Reshaping a minibinder against a Terriglobus roseus cupin protein

The starting design was a 94-residue, three-helix minibinder that laid its first helix across a cupin domain-containing protein from Terriglobus roseus. All structures and outcomes described here were computed, not measured.

Target: MNRREMMIAVSASALLGKGLVAEAKTGSAAEPLLKDSKVYQFEDLPRVHLAHGQEDQVVLQGALATGEGLEVHETTLPPGQMPHLAHRHIHSELMLVRSGLLEFDNDGTKTVAGPGGVFFVGSNVLHAVKCVGDVAANYYVVAIGRG

Starting design: NKKKKRKKDEKYVKNQALILRFLRFKAKNLLEGAEQELEEEGESEEIEEEIEELKDAIKNIEKLLRKFLKFAKKKRAQGSVTKKDAKKFFKAQQ

Folding the sequences together gives this model.
């Protein structure tokens, strides 16, 4: 899914809020402090359905007591799909394969990994992920740092 | 029972906020990528339009998140917040 397609999906999901413009309220949208330990069951995770059959399973987002931002989700990718075109960003990521086969593109170097495989993406490194098997793949994404 | 339903309802409400935070995070990542691409290419009307659209989407998500968190806080102060409350909130935002 390219940036335009992702933006359309994000905008469609946010359209529920388009009705009111009287925002400017005192409520805070600040990142929550992740202070409580918790076990997350896969079947209980909230789901976001995206284009081309992709599903994201959202785990958590917030700030650690030490100051770092943390975002964790899982992604289920159908065969042949990418979550988005290659991109880069300042925060680092770990992508951990739970099932299926993923091709990780590390700044032009492509490597296929199956379950248990891990891709660490450093700051501002161009990267991409593609499901290359004939069954859907699932992987965790752990985004670390300031997003 | 009533306590179990309240826990399920509260989880649903928290999950809706989490989804909005997740969508904001994804949009911010896309914006960062687009801004970097524009810097590398110089001027591009197409990329500049994408950047403005992403900024608008982020702004809308943040407004919705703030309103929803305030709504949920008010309902909790009145007793509890329910899945039905959350669904009504989002329908009213259309």
């Amino acid at each position: 899914m390219n940036r335009r397609e992702m933006m359309i999906a994000v905008s469609a999901s946010a359209l529920l809020g388009k009705g009111l413009v009287a925002e400017a309220k005192t409520g805070s949208a600040a990142e929550p402090l992740l202070k409580d330990s918790k076990v997350y069951q896969f079947e209980d995770l909230p789901r976001v359905h995206l284009a081309h059959g992709q599903e994201d399973q959202v785990v958590l987002q917030g700030a650690l007591a030490t100051g770092e931002g943390l975002e964790v989700h899982e992604t289920t990718l159908p065969p042949g799909q990418m979550p988005h075109l290659a991109h880069r960003h300042i925060h680092s990521e770990l992508m951990l394969v739970r099932s299926g086969l993923l091709e990780f593109d590390n700044d032009g170097t492509k490597t296929v990994a199956g379950p248990g495989g891990v891709f660490f993406v450093g700051s501002n490194v161009l990267h991409a992920v593609k499901c290359v098997g004939d069954v859907a793949a699932n992987y965790y994404v752990v985004a670390i740092g300031r997003g | 029972n009533k306590k179990k339903k309240r826990k399920k309802d509260e989880k649903y409400v928290k999950n809706q906020a989490l989804i909005l935070r997740f969508l904001r995070f994804k949009a911010k990542n896309l914006l960062e990528g687009a801004e970097q691409e524009l810097e590398e290419e110089g001027e591009s009307e197409e990329i500049e339009e994408e950047i403005e659209e992403l900024k608008d989407a982020i702004k809308n998500i943040e407004k919705l998140l703030r309103k929803f968190l305030k709504f949920a806080k008010k309902k909790r102060a009145q007793g509890s917040v329910t899945k039905k409350d959350a669904k009504k909130f989002f329908k009213a935002q259309q």

On helix 1, binder Leu18, Ile19, Phe22 and Phe25 covered a largely stranded target surface that included Val48, Asp56, Val58 and Glu71. Farther along, the helix reached the target's Arg88 loop, while helix 2 lay against the target's N-terminal region. Each design was made from, and compared with, the best so far, called the parent sequence. Swaps always refer to binder positions.

Design 1. F22H scored above the parent sequence and replaced it. In helix 1, phenylalanine had only packed against target Val48, Asp56, Val58, Glu71 and His73. Histidine kept much of that packing and hydrogen-bonded to both Asp56 and Glu71, probably suiting these acids better than a nonpolar ring. Binder Arg21 also gained a backbone hydrogen bond to target Gln61.

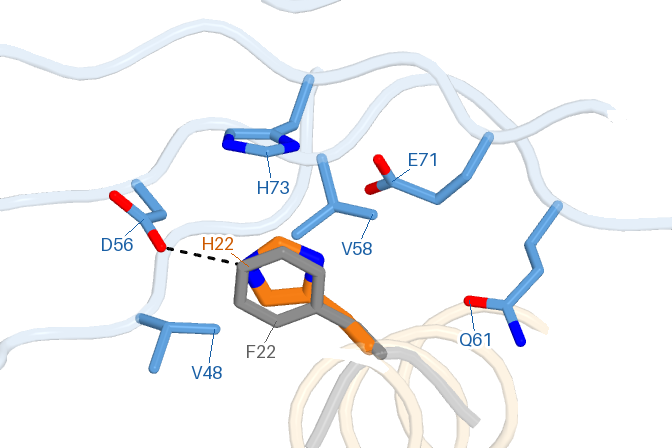
F22H near target Asp56, Val58, Glu71 and His73, with the old side chain gray, the new one orange and target residues blue. Throughout, dashed lines are the polar contacts of just the one model drawn; the text follows the consensus of the predictions, so the two can differ.

Design 2. H22T+K26M+L30W+K63V fell far below the parent sequence. Binder Thr22 retained only a contact with target Val58, and Met26 gave up lysine's salt bridge to target Asp56. Trp30 picked up target Met6 and Val10, while position 63 stayed clear of the interface. Leaving the target's acids without partners was a plausible cause, though no swap was isolated.

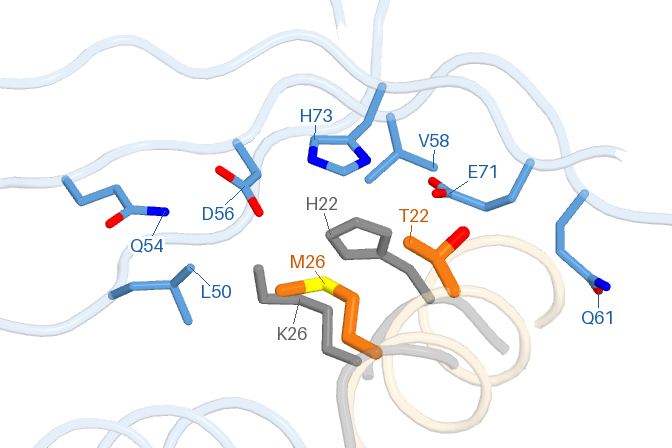
H22T and K26M with target Asp56, Val58, Glu71 and His73.

Design 3. L23K+Q36F+N60R+Q93N scored level with the parent sequence. In helix 1, Lys23 gained a hydrogen bond to the backbone of target Leu15, while Phe36 stayed against target Arg88 but lost glutamine's bond to Asn124. Binder position 60 moved from target Leu15 to Leu16, and position 93 remained marginal. Gains and losses may have cancelled.

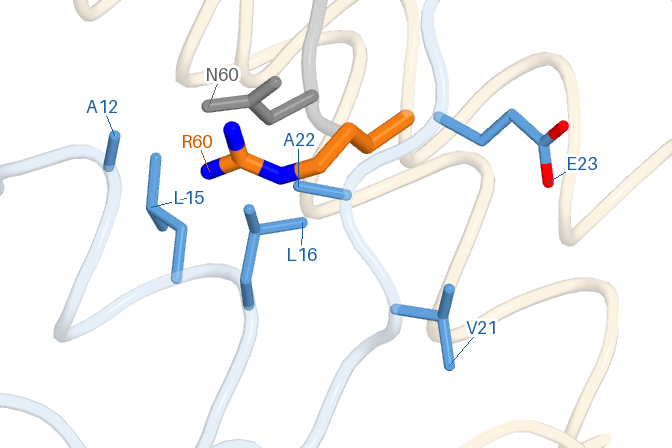
N60R near target Leu15 and Leu16.

Design 4. With I19V+K26E+L54Q+K63E, the score was essentially unchanged. Binder Val19 preserved isoleucine's packing on target Pro46 and Val48, and positions 54 and 63 only grazed the target. Glu26 replaced a salt bridge with a like charge near target Glu71, and the binder shifted. The Lys26 bridge therefore seemed dispensable, at least in this arrangement.

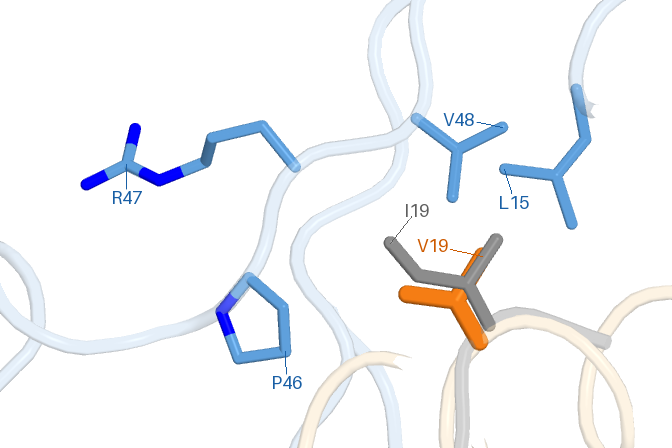
I19V beside target Pro46 and Val48.

Design 5. G33D scored about the same as the parent sequence. Glycine in helix 1 had hardly reached target Arg88, whereas aspartate hydrogen-bonded to its backbone, packed on His87 and formed a salt bridge with Arg3. An acid suited these basic surroundings, and the contacts did not explain the lack of benefit.

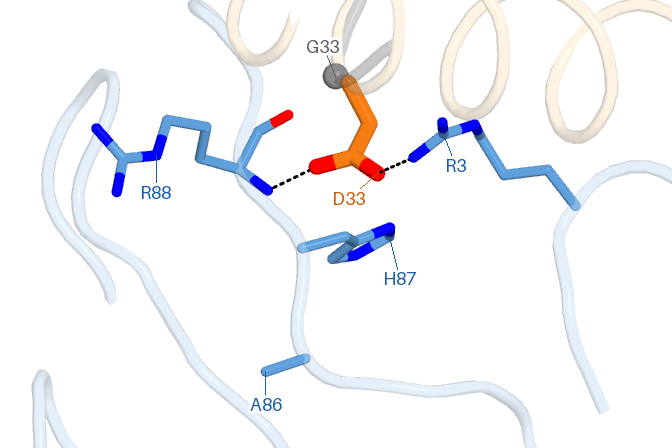
G33D with target Arg3, His87 and Arg88.

Design 6. I19W scored far below the parent sequence. Tryptophan kept target Val48 and reached Ser13 and the Arg47 backbone, but left Pro46. Binder Arg21 also lost its backbone bond to target Gln61. Since isoleucine and valine were both accommodated, the large ring probably disturbed the seating of helix 1 despite its new contacts.

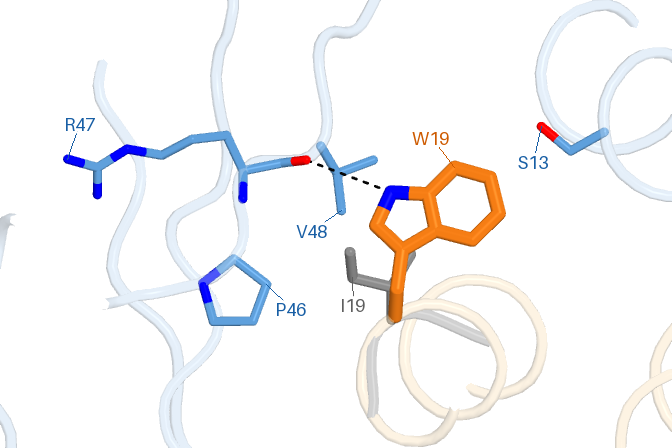
I19W among target Ser13, Pro46, Arg47 and Val48.

Design 7. A27S+L54V+E62A+K63R left the score where it was. None of the original side chains had held a lasting contact. Afterwards, only Arg63 in helix 2 packed on the target, at Leu20 and Ala24, while binder Gln36 lost its bond to target Asn124. These peripheral positions appeared tolerant.

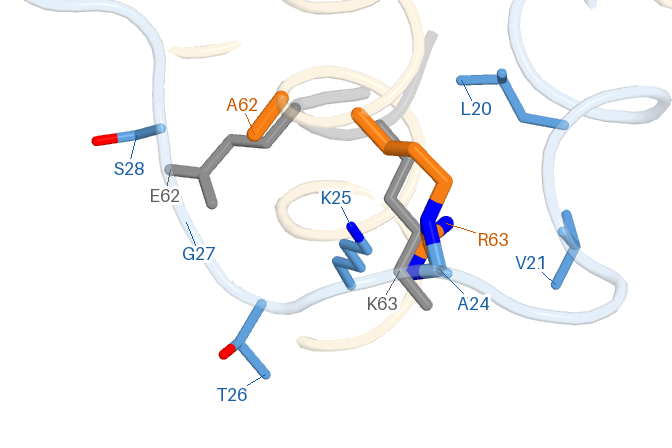
K63R and E62A near target Leu20, Ala24 and Gly27.

Design 8. G33D+Q36F+S44N+A57L also matched the parent sequence. Binder Asp33 again engaged target Arg3 and the Arg88 backbone, and Phe36 again gave up the bond to target Asn124. In helix 2, Leu57 reached target Val10 and Ser11, which alanine had not, while loop residue Asn44 stayed away. The added packing brought no net predicted gain.

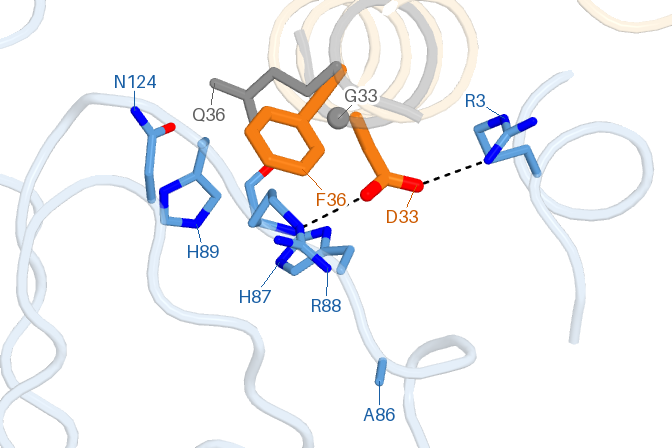
G33D and Q36F with target Arg3, His87, Arg88 and Asn124.

Design 9. E32D+Q36F+K63V+Q93N scored neither above nor below the parent sequence. The shorter acid at binder position 32 kept target His89 but lost its bond to the Ile90 backbone. Phe36 packed on target Arg88 and Leu126, while Val63 and Asn93 made only glancing contact. The binder shifted and its Glu40 parted from target Arg88, without evident cost.

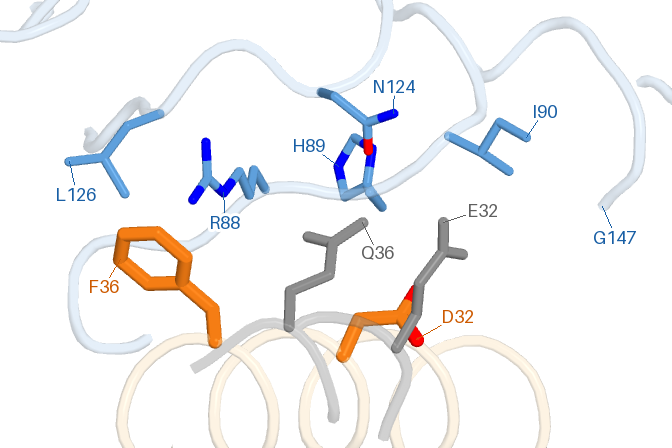
E32D and Q36F near target Arg88, His89, Ile90 and Leu126.

Design 10. N15D+K28Q+Q36F+K63V scored above the parent sequence, and all four swaps were carried forward. Binder Asp15 packed on target Pro46 as asparagine had, and position 28 remained out of contact. Phe36 lay against target Arg88 without the Asn124 bond, and Val63 met target Ala24. Binder Lys11 traded its salt bridge with target Asp44 for packing and a bond to its backbone. These modest changes did not clearly explain the gain, and no swap could be credited alone.

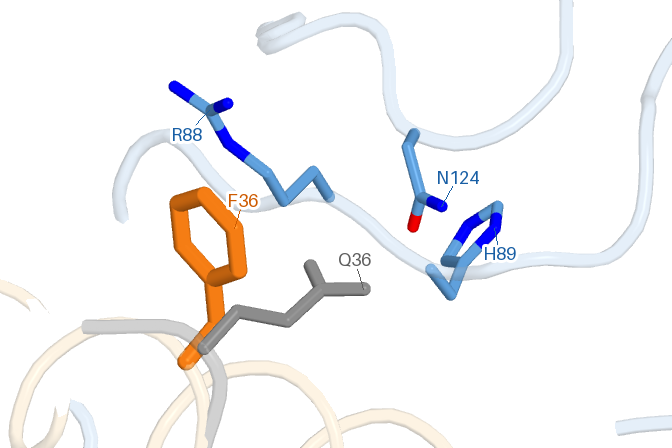
Q36F with target Arg88, His89 and Asn124.

Design 11. A86V made no appreciable difference to the score. Neither alanine nor valine at this helix 3 position held a contact with the target, so the added bulk presumably had nothing to act on.

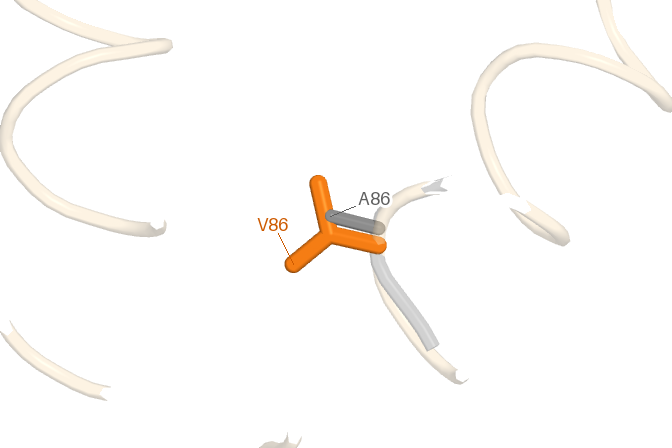
A86V, with no target residue near enough to be drawn.

Design 12. L30Y+F36K+E40Q+R66Q scored on a par with the parent sequence. Binder Tyr30 kept target Met6 and exchanged Arg3 for His84. Lys36 packed on target Arg88 as phenylalanine had, suggesting that a ring was not required, and position 40 remained marginal. Gln66 lost arginine's bond to the backbone of target Lys25 but also removed a like-charge pairing.

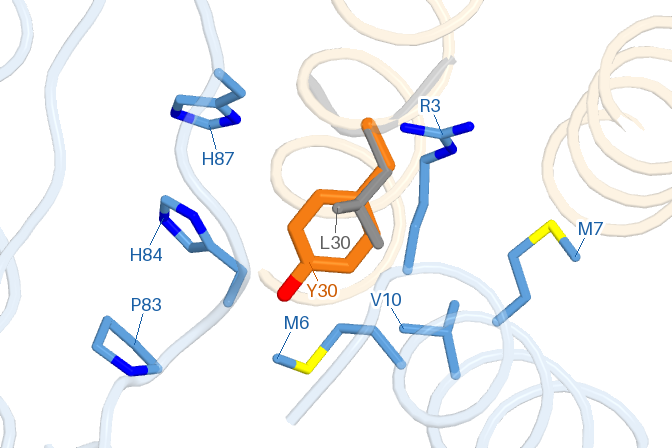
L30Y near target Arg3, Met6 and His84.

Design 13. For R24N+F25Y+N60D+K67R, the score again held steady. In helix 1, Tyr25 preserved ring packing on target Glu71 and His91 and added a hydrogen bond to His91. Asn24 lost the salt bridge to target Glu31, and Asp60 left target Leu16, while Arg67 gained a bridge to target Glu23. The exchanges apparently balanced.

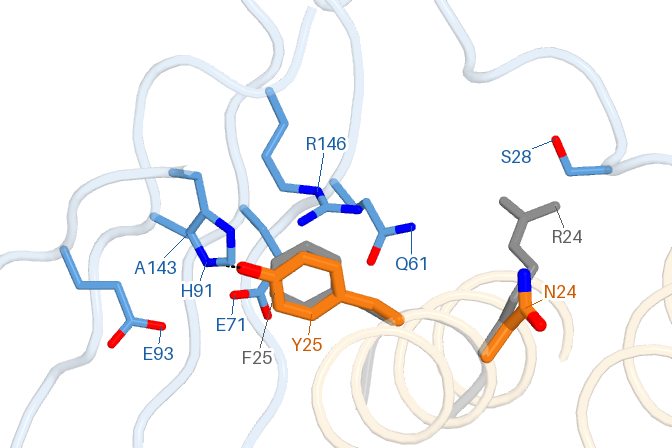
F25Y and R24N with target Glu71, His91 and Arg146.

Design 14. F25L+E37D+L54I+L65Y scored below the parent sequence. Binder Leu25 kept target Glu71 but moved from His91 and Ala143 to Gln61 and Arg146, and Tyr65 lost leucine's contact with target Ala29. Asp37 and Ile54 preserved their contacts with target Arg3 and Met7, respectively. Losing the ring at 25 may have mattered, although position 65 could also have been responsible.

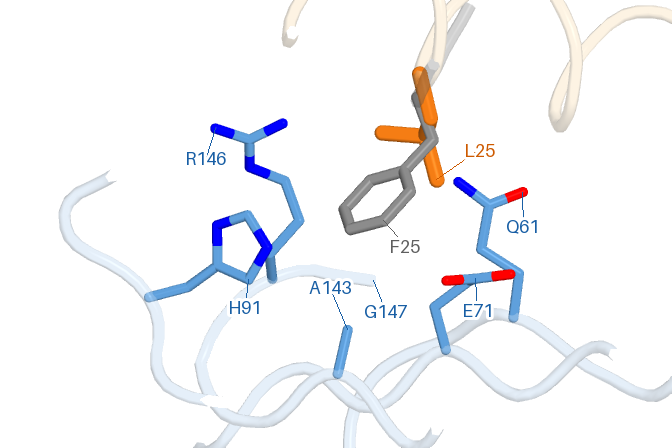
F25L among target Gln61, Glu71, His91, Ala143 and Arg146.

Design 15. H22Y+N29K+K59M+E62W came in below the parent sequence. Binder Tyr22 packed broadly and hydrogen-bonded to target Asp56, but no longer bonded to Glu71. Lys29 gained a salt bridge to target Glu93, Met59 reached target Glu23 and Ala24, and Trp62 lost a bond to the backbone of target Ala29. Binder Arg21 and Arg24 both lost their bridges to target Glu31. The result was consistent with a preference for histidine at 22, without proving it.

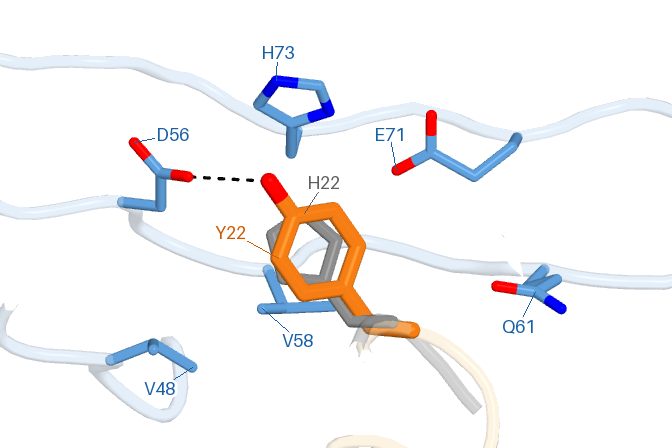
H22Y with target Val48, Asp56, Glu71 and His73.

Design 16. D15M+E49D+A57N+K67Y scored below the parent sequence. Binder Met15 still packed on target Pro46, and the three helix 2 positions had little or no contact before or after. Binder Lys11 lost its hold on target Asp44, and binder Leu23 left target Ser13. These indirect losses may have contributed, but the cause remained unclear.

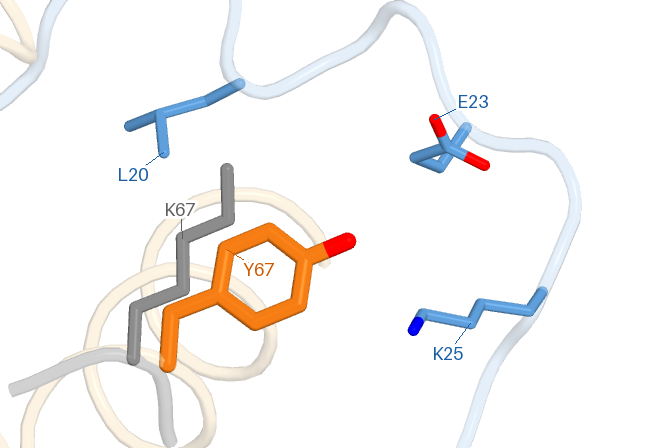
K67Y near target Leu20, Glu23 and Lys25.

Design 17. L23K+E32D+G33D+A57L scored above the parent sequence and was adopted. Binder Lys23 left target Val10 and hydrogen-bonded to the Ser13 backbone, while Leu57 packed on target Val10 and Ser11. Asp32 kept the bond to the target's Ile90 backbone and added a salt bridge with Arg146. Asp33, unlike glycine, engaged target Arg3, His87 and the Arg88 backbone. Each swap had appeared earlier without a gain, so the benefit probably depended on their combination or on the changed parent sequence.

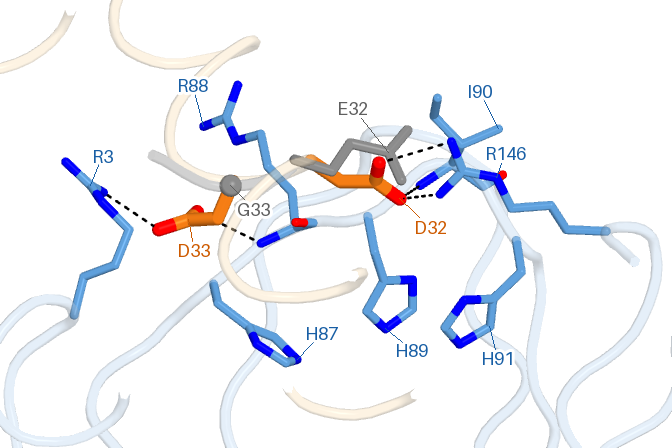
E32D and G33D with target Arg3, Arg88, Ile90 and Arg146.

Design 17 was the best overall. It carried the swaps from designs 1, 10 and 17, scored far above the starting design and had a confidently predicted interface.

Final design: NKKKKRKKDEKYVKDQALILRHKRFKAQNLLDDAEFELEEEGESEEIEEEIEELKDLIKNIEVLLRKFLKFAKKKRAQGSVTKKDAKKFFKAQQ

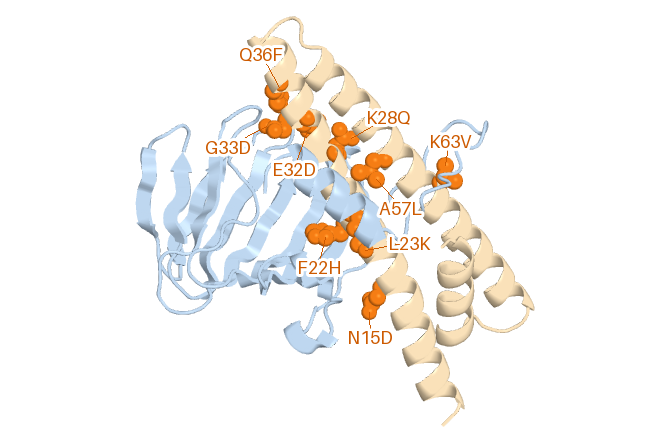
The final complex, with the target pale blue, the binder pale orange and side chains that differ from the start as orange spheres.

For this target, the predictions favor an interface carried by helix 1. The clearest preferences are histidine at binder position 22, bonding to target Asp56 and Glu71, and a compact branched side chain at 19, against target Pro46 and Val48. With less certainty, they favor an aromatic ring at 25 beside target His91, acids at 32, 33 and 37 facing target Arg146 and Arg3, and lysine at 23 with leucine at 57 along the target's N-terminal helix. Binder position 36 appears tolerant. The main thing to avoid is tryptophan at 19, and designs that gave up either hydrogen bond at 22 or the ring at 25 also fared worse. Added contacts alone did not reliably improve predicted binding.